# Minibinder variants against a putative CheY-like protein

The target is a putative CheY-like superfamily protein from Rhodospirillales, or possibly one domain of it.

Target sequence: MSSITMPPQNFLETAPLWSGEMSHPRNQPYPAHLLDFSILVVEDCATTNKIIHKLLLADSFSNISSVSSGEEAIELLNGMEILPDIILSDWSMGNVDGLQLLEFVRNMTPHCIFIMVTVQDCPEAIMLAKAHHVDGYIVKPVTRRKLIDEIELTVSRLSIEHD

Starting binder sequence: SDALDPNPDVAEIPYDVTLQEMLNYLKENKKLYEKQGYTVTIEQRGDDLKLRVYDKNGEQVVRYEWRDGKPILYELN

Predicted complex (target, then binder):
């Protein structure tokens, strides 16, 4: 129940060290092709969850997992040997919200692409998410274009490091 | 046929979403679009649903349909 409004800090500089490298336990490069990226959808509205999942399938993403809460996302992530390449997460969820999930993910790895999908559209909310190192931000309602464009945008930033 | 149905981007959503689930989803989307300053209409005739979203200039920018047991999204930018 602690405050989440503290001044922004570089999350990686203040996060506890992993018992190894600073990166994701997965020590492999991202897939060569966008459609092979693994995606975890975290959305507590069942219909919205189904629709996002099916929009991704319709655009030929082949590796999609879905959970209905931040708690389930954390449980799944803790059990995975290979973490997802992309997490699409709602902000407003029960006990574990999207910002808390983002913080949890950043403690595990800086490499997971985290895209917030939310009704929150005010500048303050967007700046808060950026201060916690969110990679992308989609304001609901979700459309195919918003979804695919934001995924493409966030993934394109990775290619800069390969040149 | 429909003059408001230009060459849009179309996404089909598989039929495992029920008509009632889609109606509820569209009603929530209506609230969100209206909060963002759009005008939204929902038409329902039996199992046929159509939601249309208009910008402040009166131009249709989004349409959802439930047709032949499939939800279809049109993005008409």
């Amino acid at each position: 129940m602690s405050s989440i409004t503290m001044p922004p800090q570089n999350f990686l500089e203040t996060a506890p060290l992993w018992s190894g490298e600073m990166s994701h336990p997965r020590n492999q490069p991202y897939p060569a092709h966008l459609l092979d990226f693994s995606i975890l959808v975290v959305e507590d509205c069942a219909t919205t969850n189904k629709i996002i999942h099916k929009l991704l399938l319709a655009d030929s993403f082949s590796n999609i997992s879905s959970v209905s809460s931040g708690e389930e996302a954390i449980e799944l992530l803790n059990g995975m040997e290979i973490l997802p390449d992309i997490i699409l997460s709602d902000w407003s969820m029960g006990n574990v919200d999207g910002l808390q999930l983002l913080e949890f993910v950043r403690n595990m790895t800086p490499h997971c692409i985290f895209i917030m999908v939310t009704v929150q559209d005010c500048p303050e909310a967007i700046m808060l998410a950026k201060a916690h190192h969110v990679d992308g931000y989609i304001v609901k309602p979700v459309t195919r274009r918003k979804l695919i464009d934001e995924i493409e945008l966030t993934v394109s930033r990775l290619s800069i490091e390969h040149d | 046929s429909d003059a408001l149905d230009p060459n849009p981007d179309v996404a089909e959503i598989p039929y495992d979403v029920t008509l009632q689930e889609m109606l509820n989803y569209l009603k929530e989307n209506k609230k969100l679009y209206e909060k963002q300053g759009y005008t939204v209409t929902i038409e329902q005739r039996g199992d046929d649903l159509k939601l249309r979203v208009y910008d402040k200039n009166g131009e249709q920018v989004v349409r959802y349909e439930w047709r032949d047991g499939k939800p279809i999204l049109y993005e008409l930018n």

All structures and outcomes here are computed predictions, and none has been confirmed by experiment.

Candidate 1. Two binder residues change, Asp16 to Pro in a loop and Glu21 to Ala in the first helix. The original side chains form salt bridges with the target's Lys54 and Lys50, respectively. With these mutations, recognition is predicted to deteriorate sharply, and the starting design stays. The variant cannot be placed reliably on the target. Lost charge pairing or proline's backbone constraint could be responsible.

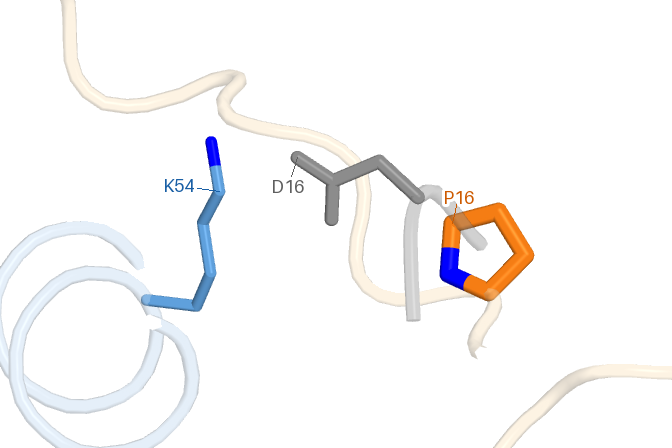
Asp16 to Pro overlaid on the earlier pose, with the old side chain gray, the new one orange and target Lys54 blue. Here and below, any dashes link polar atoms that lie close in one sampled model; the discussion ignores those that don't recur across predictions.

Candidate 2. Asp9 to Glu lengthens an acid on the binder's first strand that pairs with target Arg145. The complex is expected to be less tight than with the starting design, and its geometry is uncertain. Since the charge is preserved, the reach of the side chain may matter.

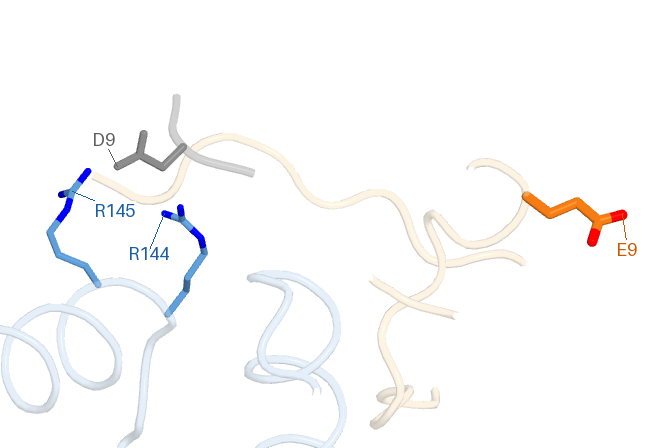
Asp9 to Glu overlaid beside target Arg144 and Arg145.

Candidate 3. Asp9 to Glu is combined with Glu75 to Leu. Glu75, on the binder's fifth strand, packs along target Thr143, Arg144 and Arg145, hydrogen-bonds to the threonine and both arginine backbones, and, like Asp9, forms a salt bridge with Arg145. Predicted binding is impaired, and no dependable pose emerges. Leucine cannot make those polar contacts, although Asp9 to Glu is already unfavorable alone.

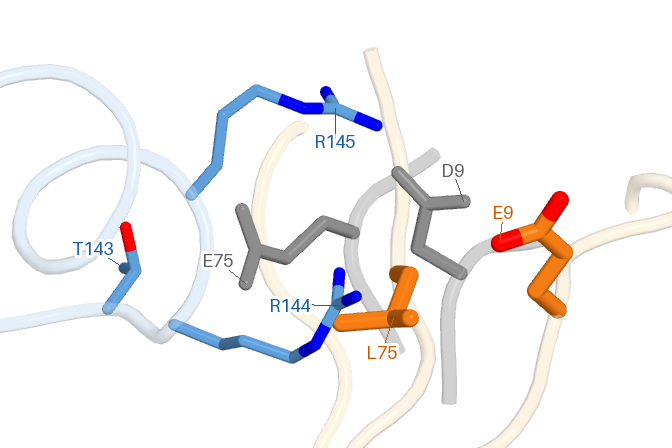
Glu75 to Leu and Asp9 to Glu overlaid beside target Thr143, Arg144 and Arg145.

Candidate 4. Glu75 to Leu now accompanies Asn77 to Tyr, at the binder's last residue, which only grazes target Arg145. Computed affinity goes down. The new contacts are uncertain, and the loss of glutamate's hydrogen bonds cannot be separated from the added bulk of tyrosine.

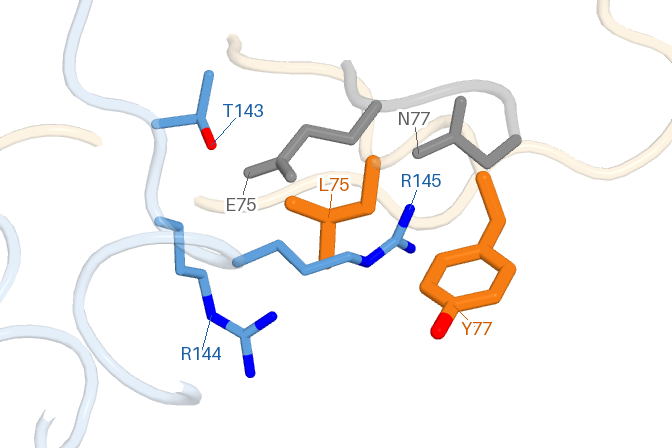
Glu75 to Leu and Asn77 to Tyr overlaid beside target Thr143, Arg144 and Arg145.

Candidate 5. Tyr25 to Leu replaces a ring on the binder's first helix that rests against target Thr47, Thr48 and Ile51. The prediction is a setback, with no well-defined binding mode. Leucine is hydrophobic but probably too small to cover the patch that the ring spans.

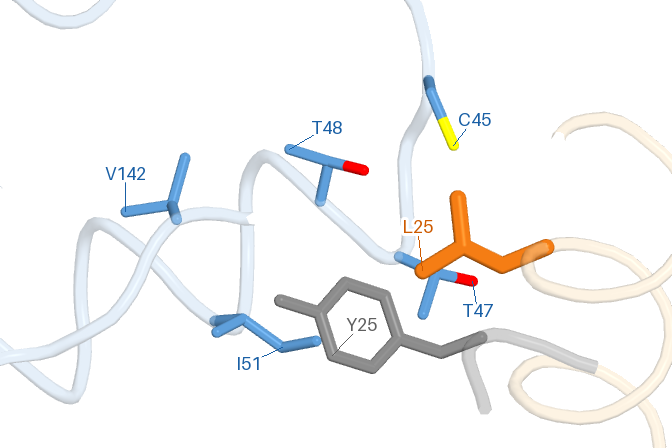
Tyr25 to Leu near target Thr47, Thr48 and Ile51.

Candidate 6. Leu32 to Phe, farther along the same helix, enlarges a side chain nestled against target Val119, Lys140 and Pro141. The variant is modelled as a worse binder, and its placement is unreliable. A rigid ring may fit this site less well than a branched aliphatic group.

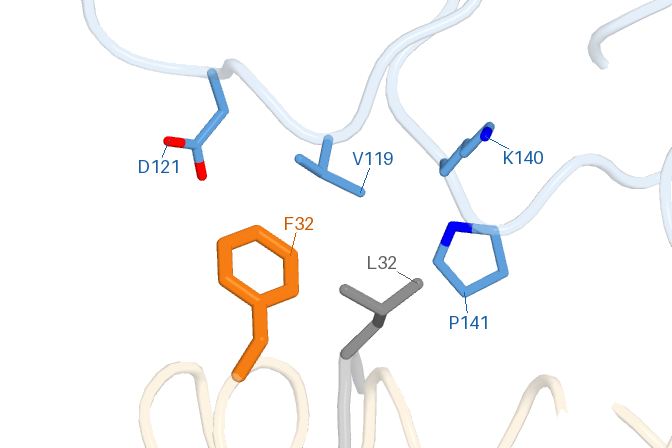
Leu32 to Phe overlaid beside target Val119, Lys140 and Pro141.

Candidate 7. Glu75 to Ile changes only the binder residue that grips the target's Thr143–Arg145 segment. Should it be made, recognition is expected to deteriorate. No trustworthy pose results. The target segment begins a helix, where exposed backbone NH groups typically welcome a carboxylate, and isoleucine presumably leaves them unsatisfied.

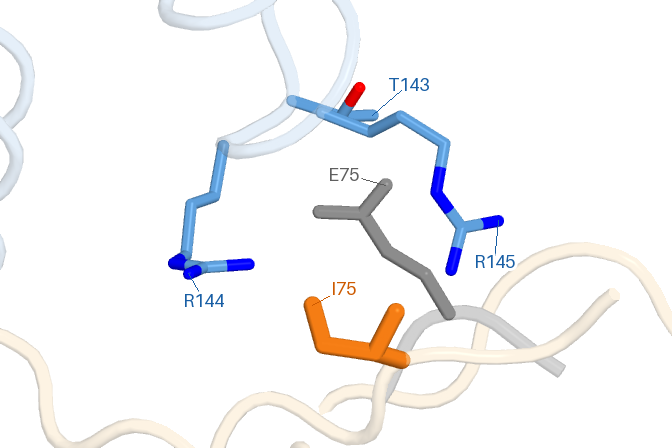
Glu75 to Ile overlaid beside target Thr143, Arg144 and Arg145.

Candidate 8. Ala11 to Thr is paired with Asp68 to Gly. Ala11, on the binder's first strand, lies against target Arg144, while Asp68 occupies a loop with no lasting target contact. The variant is predicted to bind less tightly than the starting design. Without a reliable pose, contacts do not explain the loss, and either mutation could contribute.

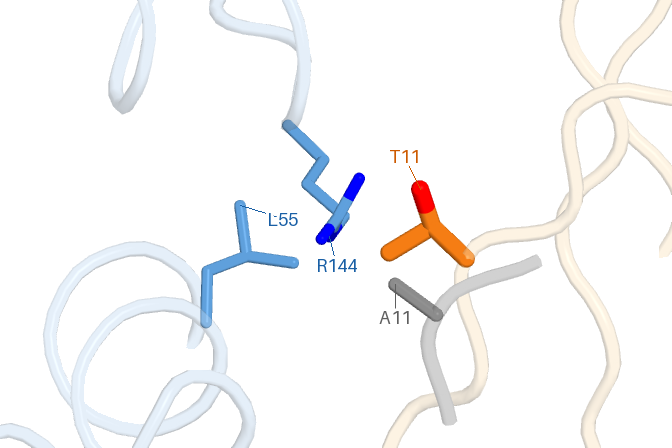
Ala11 to Thr near target Leu55 and Arg144.

Candidate 9. Tyr25 to Asp and Glu75 to Gln alter the binder's contacts with two target patches, around Ile51 and Thr143 respectively. Modelled binding is impaired, and the arrangement is uncertain. Aspartate would bring a charge to a partly nonpolar surface, while glutamine can still hydrogen-bond but cannot form a salt bridge. Either could account for the decline.

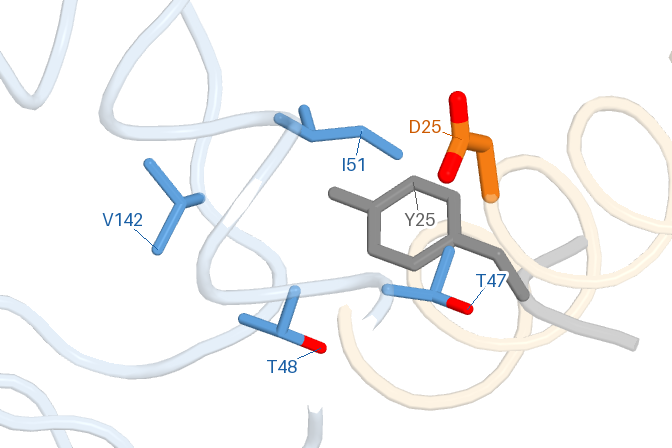
Tyr25 to Asp overlaid beside target Thr47, Thr48 and Ile51.

Candidate 10. Asp16 to Tyr replaces the partner of target Lys54, and Leu73 to Trp enlarges a residue on the binder's fifth strand that touches target Thr143. Predicted affinity falls, with no convincing pose. The missing salt bridge and crowding by the indole ring are both plausible causes.

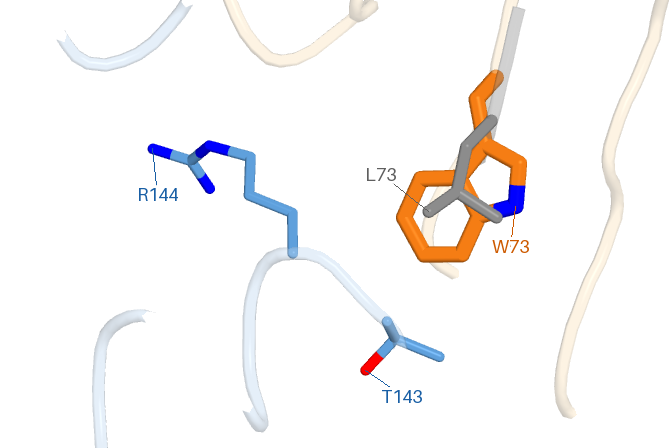
Leu73 to Trp overlaid beside target Thr143 and Arg144.

Candidate 11. Glu75 to Tyr puts a phenol in place of the carboxylate bonded to the target's Thr143–Arg145 segment. It is a predicted setback, and the new contacts are unresolved. A lone hydroxyl on a bulky ring apparently substitutes poorly for a compact, charged acceptor.

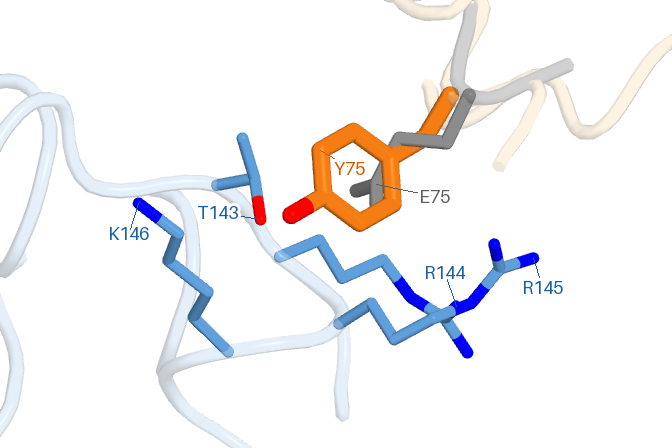
Glu75 to Tyr overlaid beside target Thr143, Arg144, Arg145 and Lys146.

Candidate 12. Asp9 to Ile exchanges the binder acid paired with target Arg145 for a branched hydrocarbon. The result is computed to be a worse binder, so the start remains the best design so far. The pose is uncertain, but with glutamate also disfavored, this position seems to need both negative charge and short reach.

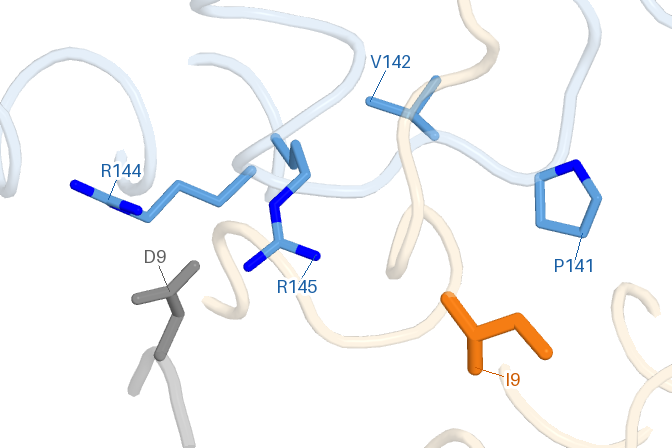
Asp9 to Ile overlaid beside target Arg144 and Arg145.

Candidate 13. Ala11 to Thr is made alone, at the binder position lying against target Arg144. Recognition is predicted to improve greatly, and this becomes the best design so far. Thr11 keeps the packing and adds a hydrogen bond to that arginine, while binder Asn77 gains one to target Arg145. Threonine's hydroxyl and its preference for strands probably both help. The contrast with candidate 8 implicates Asp68 to Gly in that loss, perhaps through a looser loop.

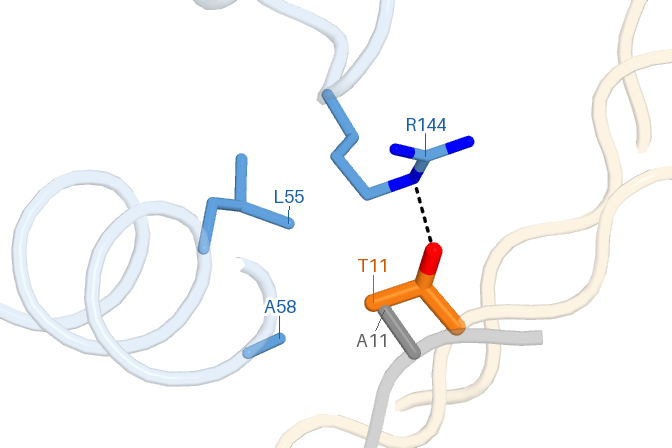
Ala11 to Thr near target Leu55, Ala58 and Arg144.

Candidate 14. Ile13 to Met and Pro71 to Leu are added to the Thr11 design. Here Ile13, on the first strand, touches target Lys54 and Leu55, while Pro71, on the fifth, makes no consistent contact. The complex is expected to be tighter, and both mutations are carried forward. Met13 keeps the same neighbors, Leu71 reaches target Ile51, and the backbone of binder Pro14 hydrogen-bonds to target Lys54. New hydrophobic packing and the removal of proline from a strand are plausible reasons, though neither mutation is tested alone.

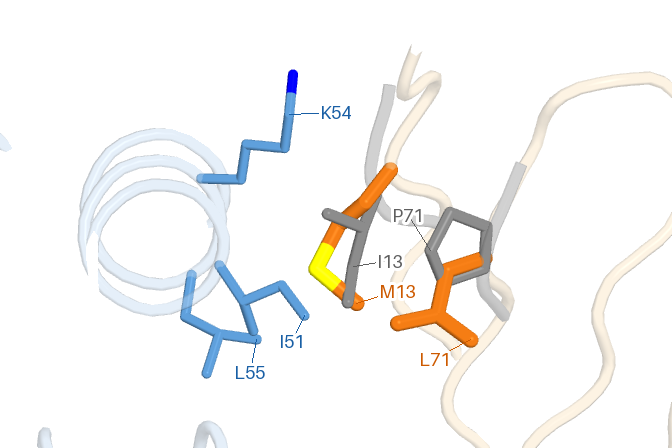
Ile13 to Met and Pro71 to Leu near target Ile51, Lys54 and Leu55.

Candidate 15. Met13 to Ile restores the earlier residue against target Lys54 and Leu55, and Ile42 to Leu changes a position on the binder's second strand with no stable target contact. Predicted binding is roughly preserved, and the best design so far is unchanged. Ile13 meets the same partners, although binder Tyr15 loses its packing against target Lys54. This hints that Leu71 matters more than Met13 in the preceding gain.

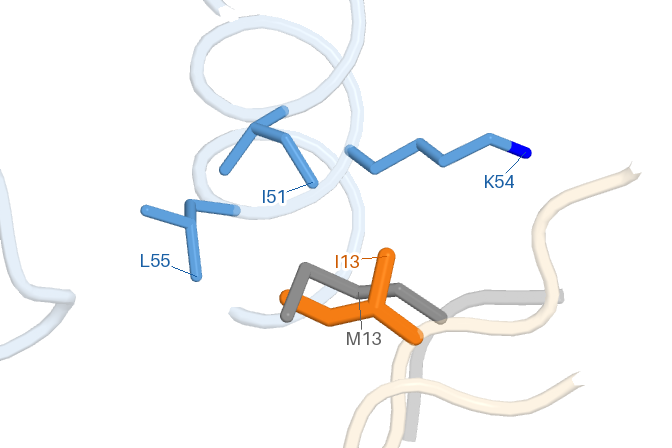
Met13 to Ile near target Ile51, Lys54 and Leu55.

Candidate 16. Leu76 to Lys places a positive charge in the binder's terminal loop, where leucine just brushes target Arg145. Computed affinity drops steeply, and the mutation is discarded. Lys76 finds no steady partner, binder Leu71 leaves target Ile51, and hydrogen bonds to target Arg145 from binder Asn77 and the Glu75 backbone disappear. Repulsion from this basic stretch of the target may displace the whole end of the binder.

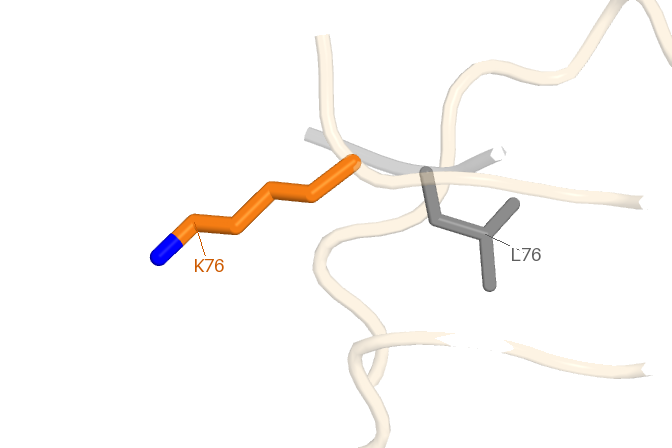
Leu76 to Lys with the old binder laid onto the new pose, and no target residue close enough to draw.

Candidate 17. Leu32 to Phe and Glu75 to Lys change the binder residues facing target Val119, Lys140 and Pro141 at one site, and Thr143 and Arg145 at the other. The pair is predicted to be a severe setback and is not kept. No reliable pose is found. Lysine beside an arginine probably adds repulsion to the poor fit suspected for phenylalanine in candidate 6.

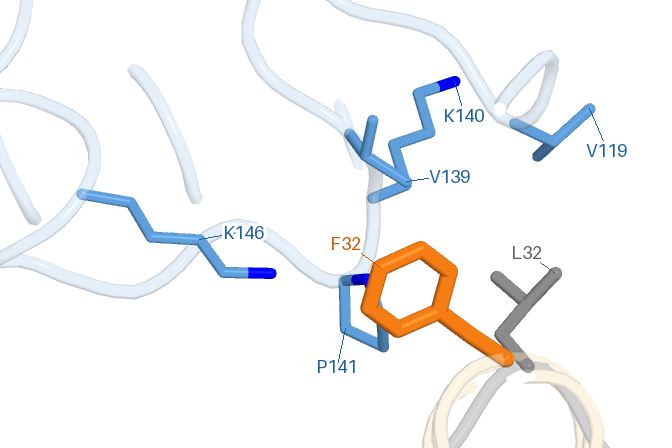
Leu32 to Phe overlaid beside target Val119, Lys140 and Pro141.

Candidate 18. Met13 to Ile, beside target Lys54 and Leu55, is combined with Tyr15 to Val, which shrinks a binder loop residue spread across target Thr47, Lys50, Ile51 and Lys54. The variant is modelled as a better binder, and both mutations are kept. Ile13 adds target Ile51 to its contacts, and Val15 touches only that residue. The backbone of binder Asp16 now hydrogen-bonds to target Lys50, and binder Val17 meets target Thr47, while the hydrogen bonds from binder Thr11 and Pro14 are lost. The smaller side chain may let the loop settle closer, though the two mutations could be acting together.

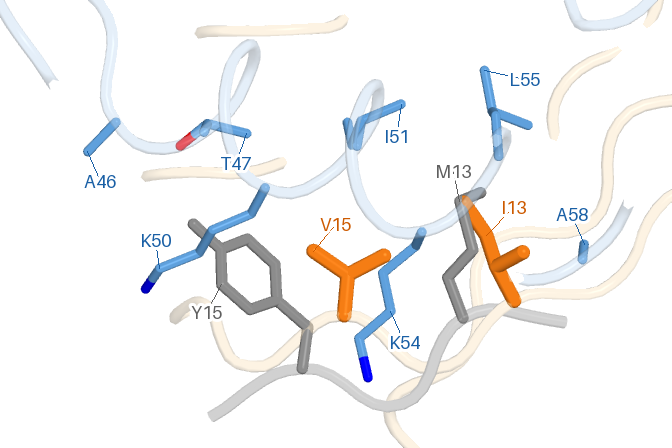
Met13 to Ile and Tyr15 to Val near target Thr47, Lys50, Ile51, Lys54 and Leu55.

Candidate 18 is the best design overall, with a confidently modelled interface and predicted binding far better than that of the start. Its net mutations are Ala11 to Thr, Tyr15 to Val and Pro71 to Leu.

Final binder sequence: SDALDPNPDVTEIPVDVTLQEMLNYLKENKKLYEKQGYTVTIEQRGDDLKLRVYDKNGEQVVRYEWRDGKLILYELN

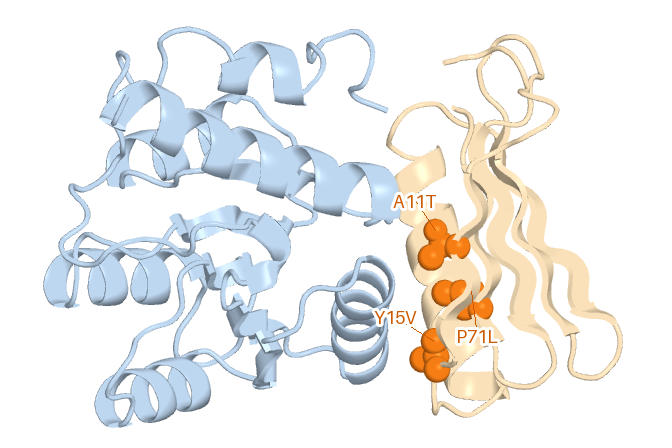
The final complex, with the target pale blue, the binder pale orange and side chains that differ from the start as orange spheres.

The predictions favor a binder that covers the target's helical patch around Ile51 with nonpolar side chains: aromatic Tyr25, aliphatic Ile13 and Leu71, and a compact Val15, with Val17 on neighboring target Thr47. Methionine also seems acceptable at binder position 13. Around target Pro141, they prefer leucine to phenylalanine at binder position 32. The binder's Asn29, Tyr33 and Gln36 engage the same target loop but are untested.

Along the target's Thr143–Arg145 segment, the predictions favor closely fitted polar groups on the binder: a short acid at position 9, threonine at 11 and a hydrogen-bonding glutamate at 75, with leucines retained at 73 and 76. They disfavor lysine near this basic segment, aliphatic or aromatic replacements for Glu75, and loss of the Tyr25 ring. Changes to the binder's Asp16, Glu21, Asp68 and Leu73 also call for caution, although that evidence comes only from paired mutations.